# A helical minibinder against a TNase-like domain-containing protein

Target, a TNase-like domain-containing protein from Pseudomonadota: MRKILATLLLFLASWCQAEIIHGVVIAVVDGDTITVLDAAHVQHRIRLAGIDAPEKRQAYGQRSKQSLSELVFNHAVEVHTYKRDRYGREIGKVLHNGQDVNLEQIRRGMAWFYRQYERELTKEDRMLYDASEASARLDRVGLWRDELPAPPWEFRHLKQ

Starting minibinder, 63 residues: QSSSSSESSKYLKYYKRRFRELMAENPGGPAMKQLKEILKKMYSKKTDNEEKREFLEEIDANQ

In silico complex, binder last:
Amino acid sequence: MRKILATLLLFLASWCQAEIIHGVVIAVVDGDTITVLDAAHVQHRIRLAGIDAPEKRQAYGQRSKQSLSELVFNHAVEVHTYKRDRYGREIGKVLHNGQDVNLEQIRRGMAWFYRQYERELTKEDRMLYDASEASARLDRVGLWRDELPAPPWEFRHLKQ
Amino acid sequence: QSSSSSESSKYLKYYKRRFRELMAENPGGPAMKQLKEILKKMYSKKTDNEEKREFLEEIDANQ
Repeated sequence: MRKILATLLLFLASWCQAEIIHGVVIAVVDGDTITVLDAAHVQHRIRLAGIDAPEKRQAYGQRSKQSLSELVFNHAVEVHTYKRDRYGREIGKVLHNGQDVNLEQIRRGMAWFYRQYERELTKEDRMLYDASEASARLDRVGLWRDELPAPPWEFRHLKQ
Repeated sequence: QSSSSSESSKYLKYYKRRFRELMAENPGGPAMKQLKEILKKMYSKKTDNEEKREFLEEIDANQ
């Protein structure tokens, strides 16, 4: 009886928020949102943690979606989830062949580091995403070819 | 490109401070290796800025 209770407490104490979803990317909705189909035939809507891609009607919106599709569409991925948002999307880091796809969207200038939601990331990933965005900006890659690109969160406020 | 060099100088103090803080907390983390690589790329460009060269040397010494 007491050994079972102690084991249960250890599981509760070691239970962290991280879940790993394994599946194939069956849809790319936009530059930061995908659908993953797992082996149990459950579809998971995933929002890429810590990034914000240009909106569909924003400059680079279609390029950002295409970039993410090239990285992951029809490929097996691992999704390290943190939580579910109010829309039922799982917020996570997407790995393809061990590579951080969220980071690659930033490195390509296809998404912004979403500082408002940096808590979705470890301290190390916050700095890594920040520096990778700065590097993309300095090298003028992707959306950073525009001199005054509007962030997607500002674009949404302008109701454009 | 001269505007590119000027922009990297804007954030040098911030990245030096943050790099040192993370190195003190978790020097061997998986993201730290990629962070060192990105910072080296940003500050390895030819420059007359001694503070940038000093930071690059600091990153290399902690590889």

The site lay mainly along a helical stretch of the target from Lys123 to Leu138. Met127, Leu128, Ala131, Ala134 and Leu138 formed a nonpolar strip, bordered by the charged Lys123, Glu124, Asp130 and Asp139, with Arg107 nearby. The binder faced this surface with two helices and their adjoining loops.

All structures and effects on binding were computed, and none was measured. Each round mutated the working design, meaning the best design so far, and was judged against it.

1. S8A with E25K gave a much lower predicted affinity. In the binder's first helix, Ser8 had rested against target Leu138, and Glu25 had formed a salt bridge with target Lys123. The variant could not be placed reliably on the target. Setting one lysine opposite another was a plausible cause, although the effects of the two mutations were not separated.

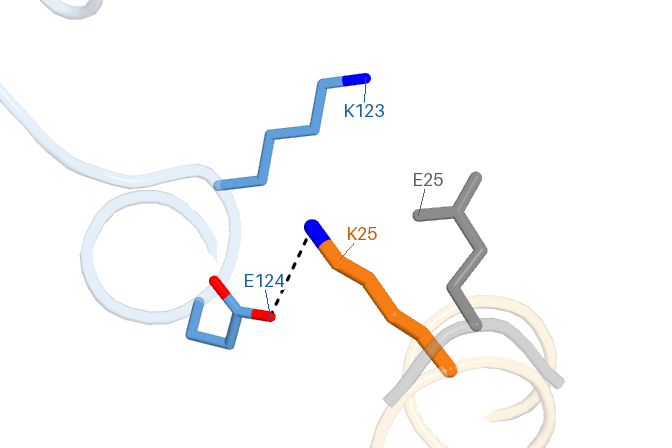
E25K near target Lys123 and Glu124, with the old side chain in gray, the new one in orange and target residues in blue. The close-ups each come from a single predicted structure, whose polar contacts are dashed; the description keeps to bonds found in a majority of the models.

2. F19N and A31I together lowered predicted affinity sharply. Binder Phe19 had grazed target Met127, while Ala31 in the second helix had sat against target Glu124. No dependable binding geometry emerged. Losing an aromatic ring may have loosened the binder's fold, or isoleucine may have crowded a space suited to alanine.

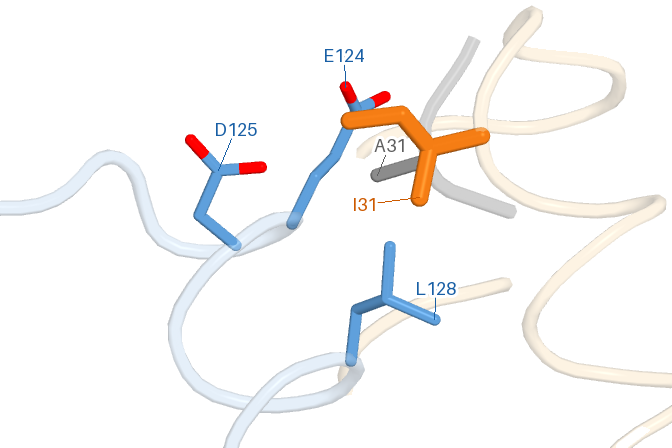
A31I with target Glu124, Asp125 and Leu128.

3. With E25F alone, predicted affinity was much lower, and the binder's placement became uncertain. Phenylalanine could not replace the carboxylate that had paired with target Lys123, which suggested that this salt bridge helped to anchor one end of the interface.

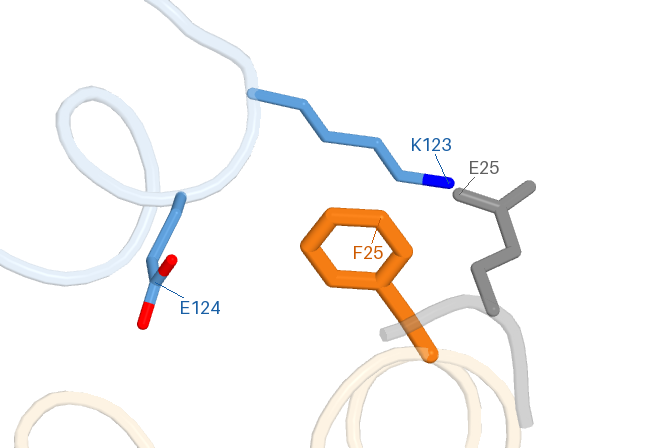
E25F with target Lys123 and Glu124.

4. M42R brought a large fall in predicted affinity. Met42, in the binder's second helix, had lain across target Ala131, Ala134, Ser135 and Leu138. The variant had no trustworthy bound model, but a charged guanidinium group probably suited this largely nonpolar patch less well than flexible, hydrophobic methionine.

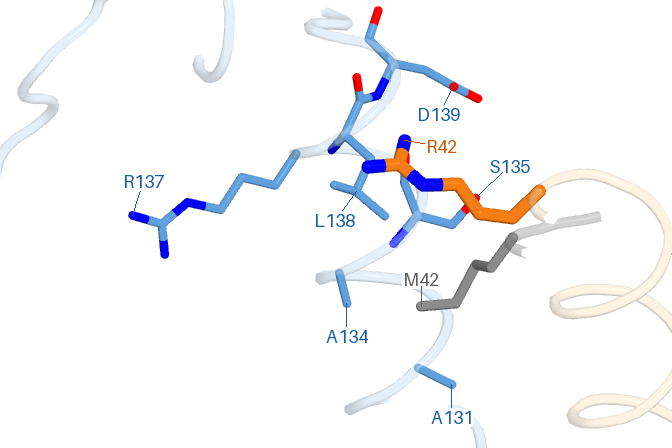
M42R laid onto the earlier design's pose, with target Ala131, Ala134, Ser135, Arg137, Leu138 and Asp139.

5. Combining L35M and K41Y made predicted affinity far lower. In the second helix, binder Leu35 had covered target Met127 and Leu128, and Lys41 had made a salt bridge with target Asp139. Both a nonpolar fit and a charge pair were therefore altered, and without a reliable complex the loss could be assigned to neither.

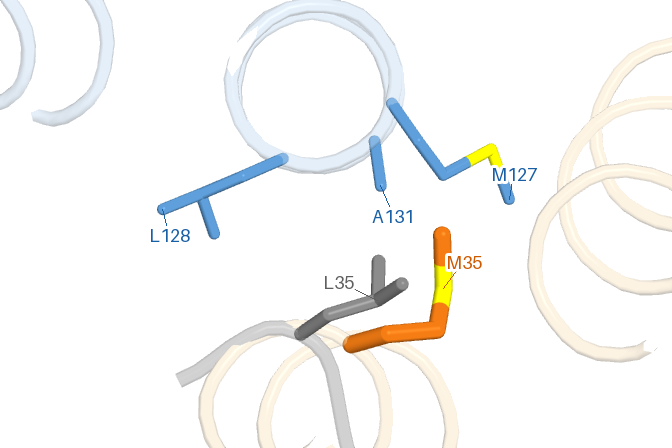
L35M laid onto the earlier design's pose, with target Met127, Leu128 and Ala131.

6. After L39Y, predicted affinity dropped steeply. Leu39 of the binder's second helix had made only glancing contact with target Ala131, too little to explain the result. The larger, more polar tyrosine may have disturbed packing between the binder's helices, though the modelled complex was too uncertain to tell.

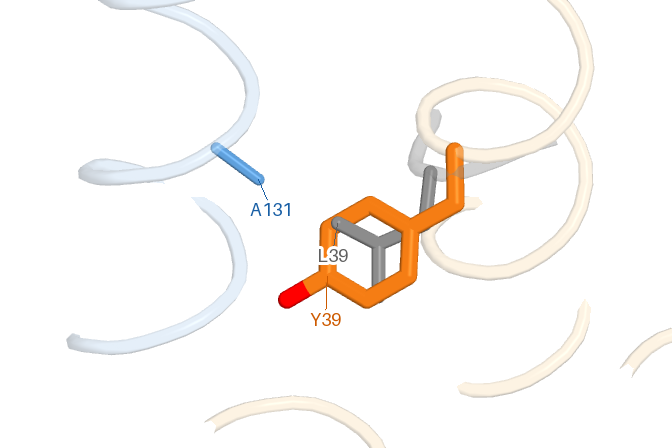
L39Y with target Ala131.

7. M32E left predicted affinity essentially unchanged. Binder Met32, early in the second helix, had touched target Glu124, whereas the glutamate had no consistent partner. Elsewhere, binder Tyr15 engaged target Asp130 more closely and Ile38 reached target Ser132, while Ser8 left target Leu138. These changes may have offset one another, and the mutation was not kept.

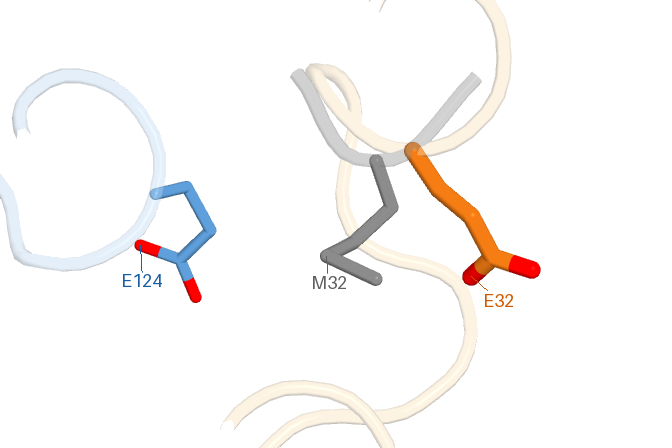
M32E with target Glu124.

8. For M42Y, predicted affinity was much lower. Methionine's fit against the target patch from Ala131 to Leu138 gave way to a poorly defined complex. Since tyrosine is uncharged, this round and the arginine result together suggested that bulk or polarity was enough to upset this position.

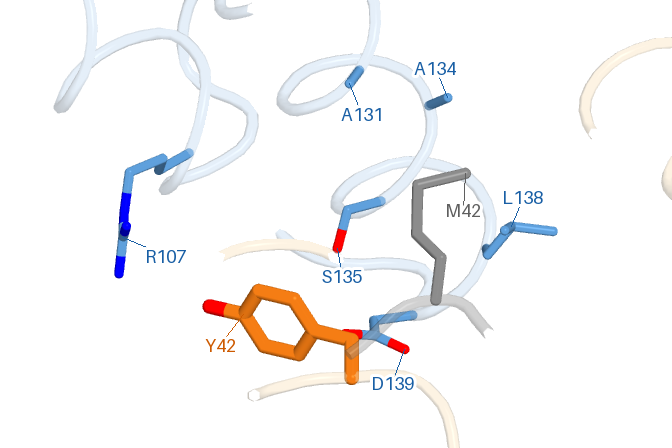
M42Y laid onto the earlier design's pose, with target Arg107, Ala131, Ala134, Ser135, Leu138 and Asp139.

9. Y14H with L35M lowered predicted affinity. Tyr14 in the binder's first helix had hydrogen-bonded to target Asp130, which the shorter histidine might not reach, and Leu35 had met target Met127 and Leu128. The new contacts could not be established. Both variants containing L35M had lost ground, but neither isolated its effect.

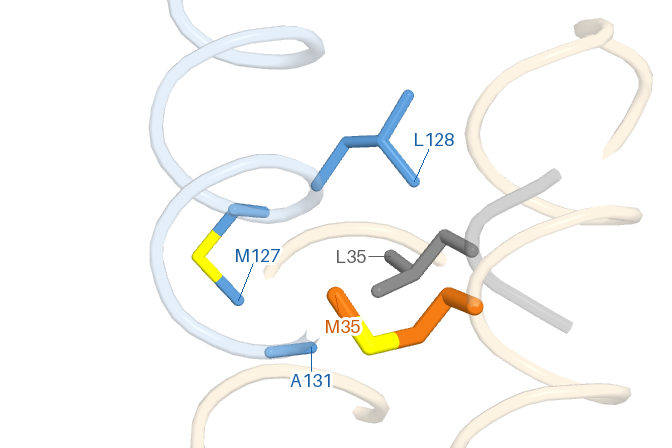
L35M with target Met127, Leu128 and Ala131.

10. The pair Y15G and E25N gave a far lower predicted affinity, with no well-defined binding mode. Tyr15, in the binder's first helix, had spanned target Met127, Ala131 and Ala134 and hydrogen-bonded to Asp130. Glycine removed that side chain and may have destabilized the helix, while asparagine removed the charge facing target Lys123. Either could have accounted for the decline.

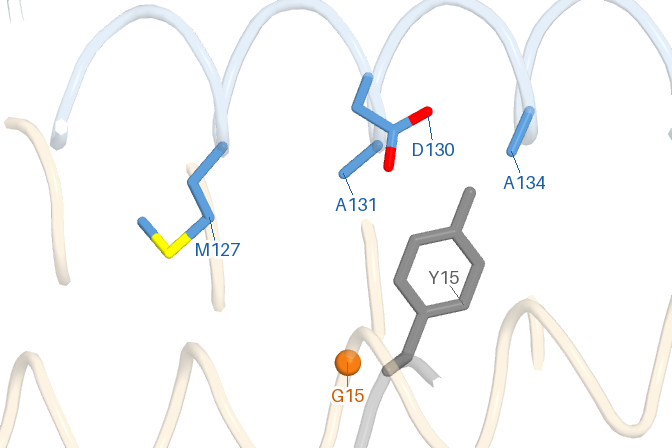
Y15G with target Met127, Asp130, Ala131 and Ala134.

11. S8A with R18K raised predicted affinity, and this variant became the working design. In the first helix, binder Ala8 gave up serine's contact with target Leu138, and Lys18 lay against target Met127 as arginine had. Binder Tyr14 now reached Met127 too. That added nonpolar contact, or alanine's preference for helices, may have helped, but neither mutation could be credited alone. The result also pointed to E25K as the likelier cause of the first round's loss.

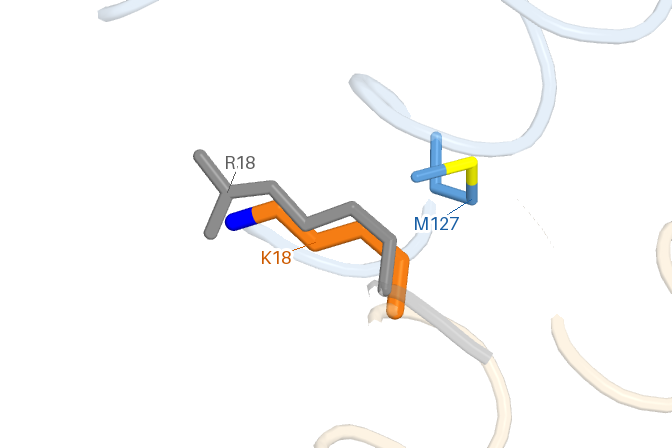
R18K with target Met127.

12. L22W made no appreciable difference to predicted affinity and was not carried forward. Leu22, late in the binder's first helix, had contacted target Lys123, Glu124 and Met127, and tryptophan retained the latter two. Binder Tyr15 gained a hydrogen bond to target Asp130, but it and Tyr14 lost contact with Met127. Binder Leu35 also parted from target Leu128, and binder Lys41 approached the like-charged target Arg107. The large ring seemed to be accommodated at some cost to its neighbors.

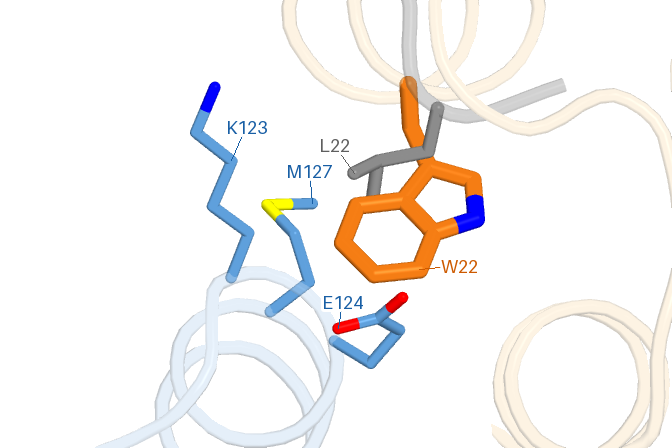
L22W with target Lys123, Glu124 and Met127.

13. With Y15V, predicted affinity was much higher, and the mutation joined S8A and R18K in the working design. Binder Tyr15 had leaned on target Met127 and Ala131, whereas valine only brushed Met127. One helical turn away, binder Tyr11 gained a hydrogen bond to target Asp130. A compact side chain may have let the helix settle so that its neighbors fitted better, even as its own contact diminished.

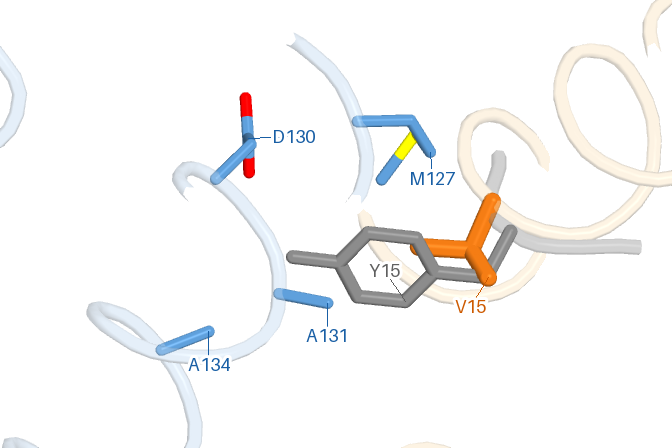
Y15V with target Met127, Asp130, Ala131 and Ala134.

14. M42R, tried in this new background, lowered predicted affinity greatly. Methionine had covered target Ala134, Ser135 and Leu138. With arginine the binder shifted, and the new side chain touched target Ser135 and Asp139 and hydrogen-bonded to Ser135 and the backbone of Arg107, close to that residue's positive charge. Binder Tyr11 moved from target Asp130 and Ala134 to Arg137 and Leu138, and binder Tyr14 lost target Met127. The new bonds apparently did not repay the repulsion and lost nonpolar fit.

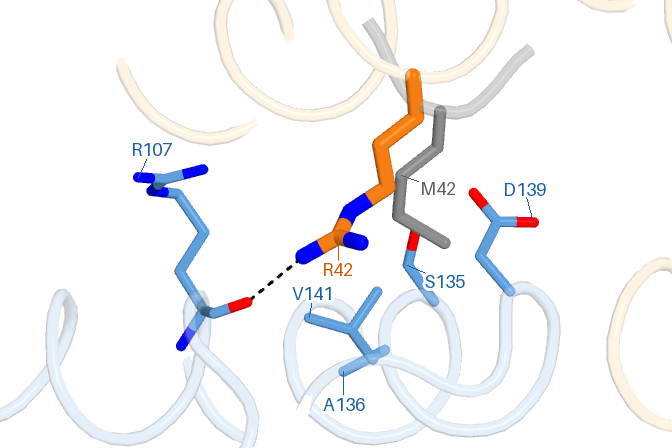
M42R with the old binder laid onto the new pose, showing target Arg107, Ser135, Ala136, Asp139 and Val141.

15. K46Y resulted in a much lower predicted affinity. Lys46, in a binder loop after the second helix, had made no lasting contact with the target. Tyrosine lay against target Leu138 and hydrogen-bonded to its backbone and to Asp139. Binder Ala8 and Val15 gained contact with target Leu138 and Met127, respectively, while Tyr14 lost Met127. These changes, mostly gains, did not explain so large a fall.

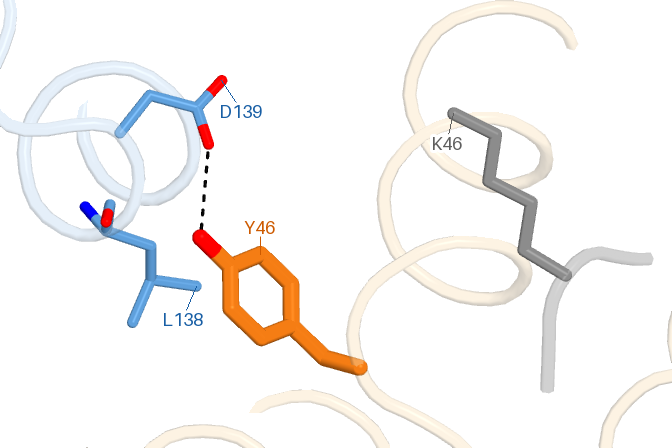
K46Y with the old binder laid onto the new pose, showing target Leu138 and Asp139.

16. Following N26S, predicted affinity stayed about level, and the working design was retained. In the loop between the binder's helices, serine preserved asparagine's hydrogen bond to target Glu124 and also nestled against that residue. Either small polar side chain appeared adequate.

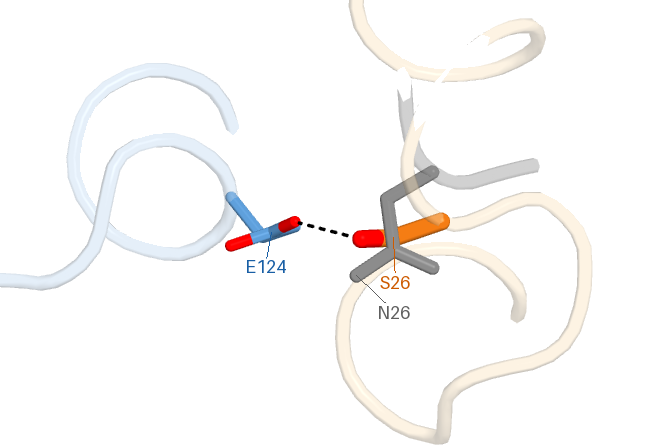
N26S with target Glu124.

17. V15L made predicted affinity much lower. Leucine pressed more fully on target Met127 than valine had, and binder Met42 gained contact with target Ala131, but binder Tyr14 lost its hold on Met127. As with tyrosine at position 15, the larger side chain may have kept the helix from its most favorable seating.

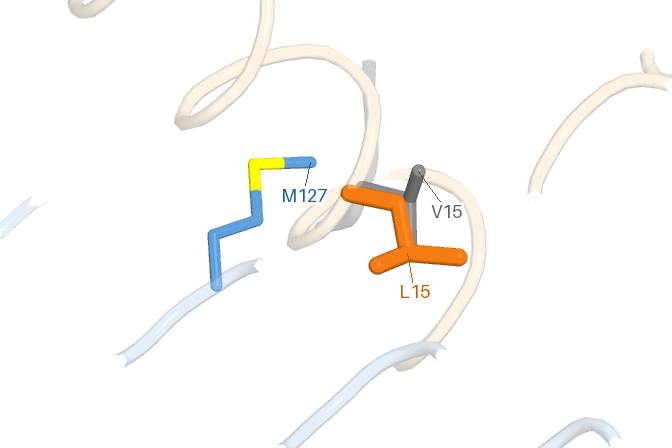
V15L with target Met127.

The best design overall came from round 13 and carried S8A, Y15V and R18K. Its predicted affinity was much higher than that of the starting design, and its interface was modelled with confidence.

Final minibinder: QSSSSSEASKYLKYVKRKFRELMAENPGGPAMKQLKEILKKMYSKKTDNEEKREFLEEIDANQ

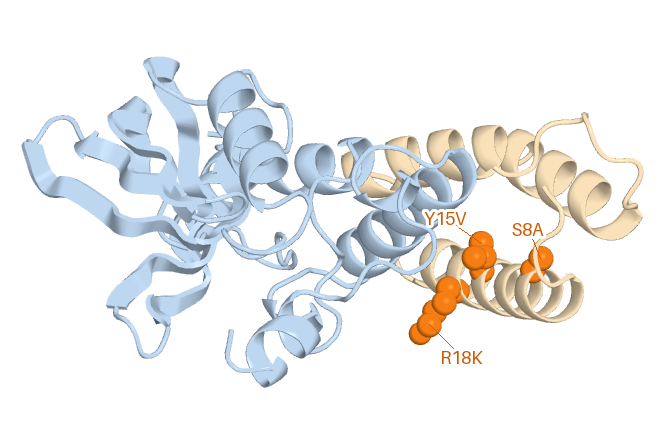
The final complex, with the target in pale blue, the binder in pale orange and the side chains that differ from the start as orange spheres.

The predictions favored a binder that covered the target's nonpolar strip with moderately sized hydrophobic side chains: Leu22 on Met127, Leu35 on Met127 and Leu128, Ile38 on Ala131, and Met42 across Ala134, Ser135 and Leu138. Binder Tyr14 and Lys18 added to the cover of target Met127, and position 15 did best with compact valine rather than leucine or tyrosine. Polar groups secured the margins, with binder Glu25 paired to target Lys123, Asn26 or serine bonded to Glu124, Tyr11 to Asp130, and Gln34 to Arg107.

The models disfavored losing the negative charge at binder position 25, placing arginine or tyrosine at 42, and placing tyrosine at 39 or 46. Mutations at 14, 19, 31, 35 and 41 fared poorly only in pairs, so the case for preserving each was weaker. Glutamate at 32 and tryptophan at 22 were tolerated without benefit. Across this site, suitable size and charge were better guides to predicted affinity than added contacts.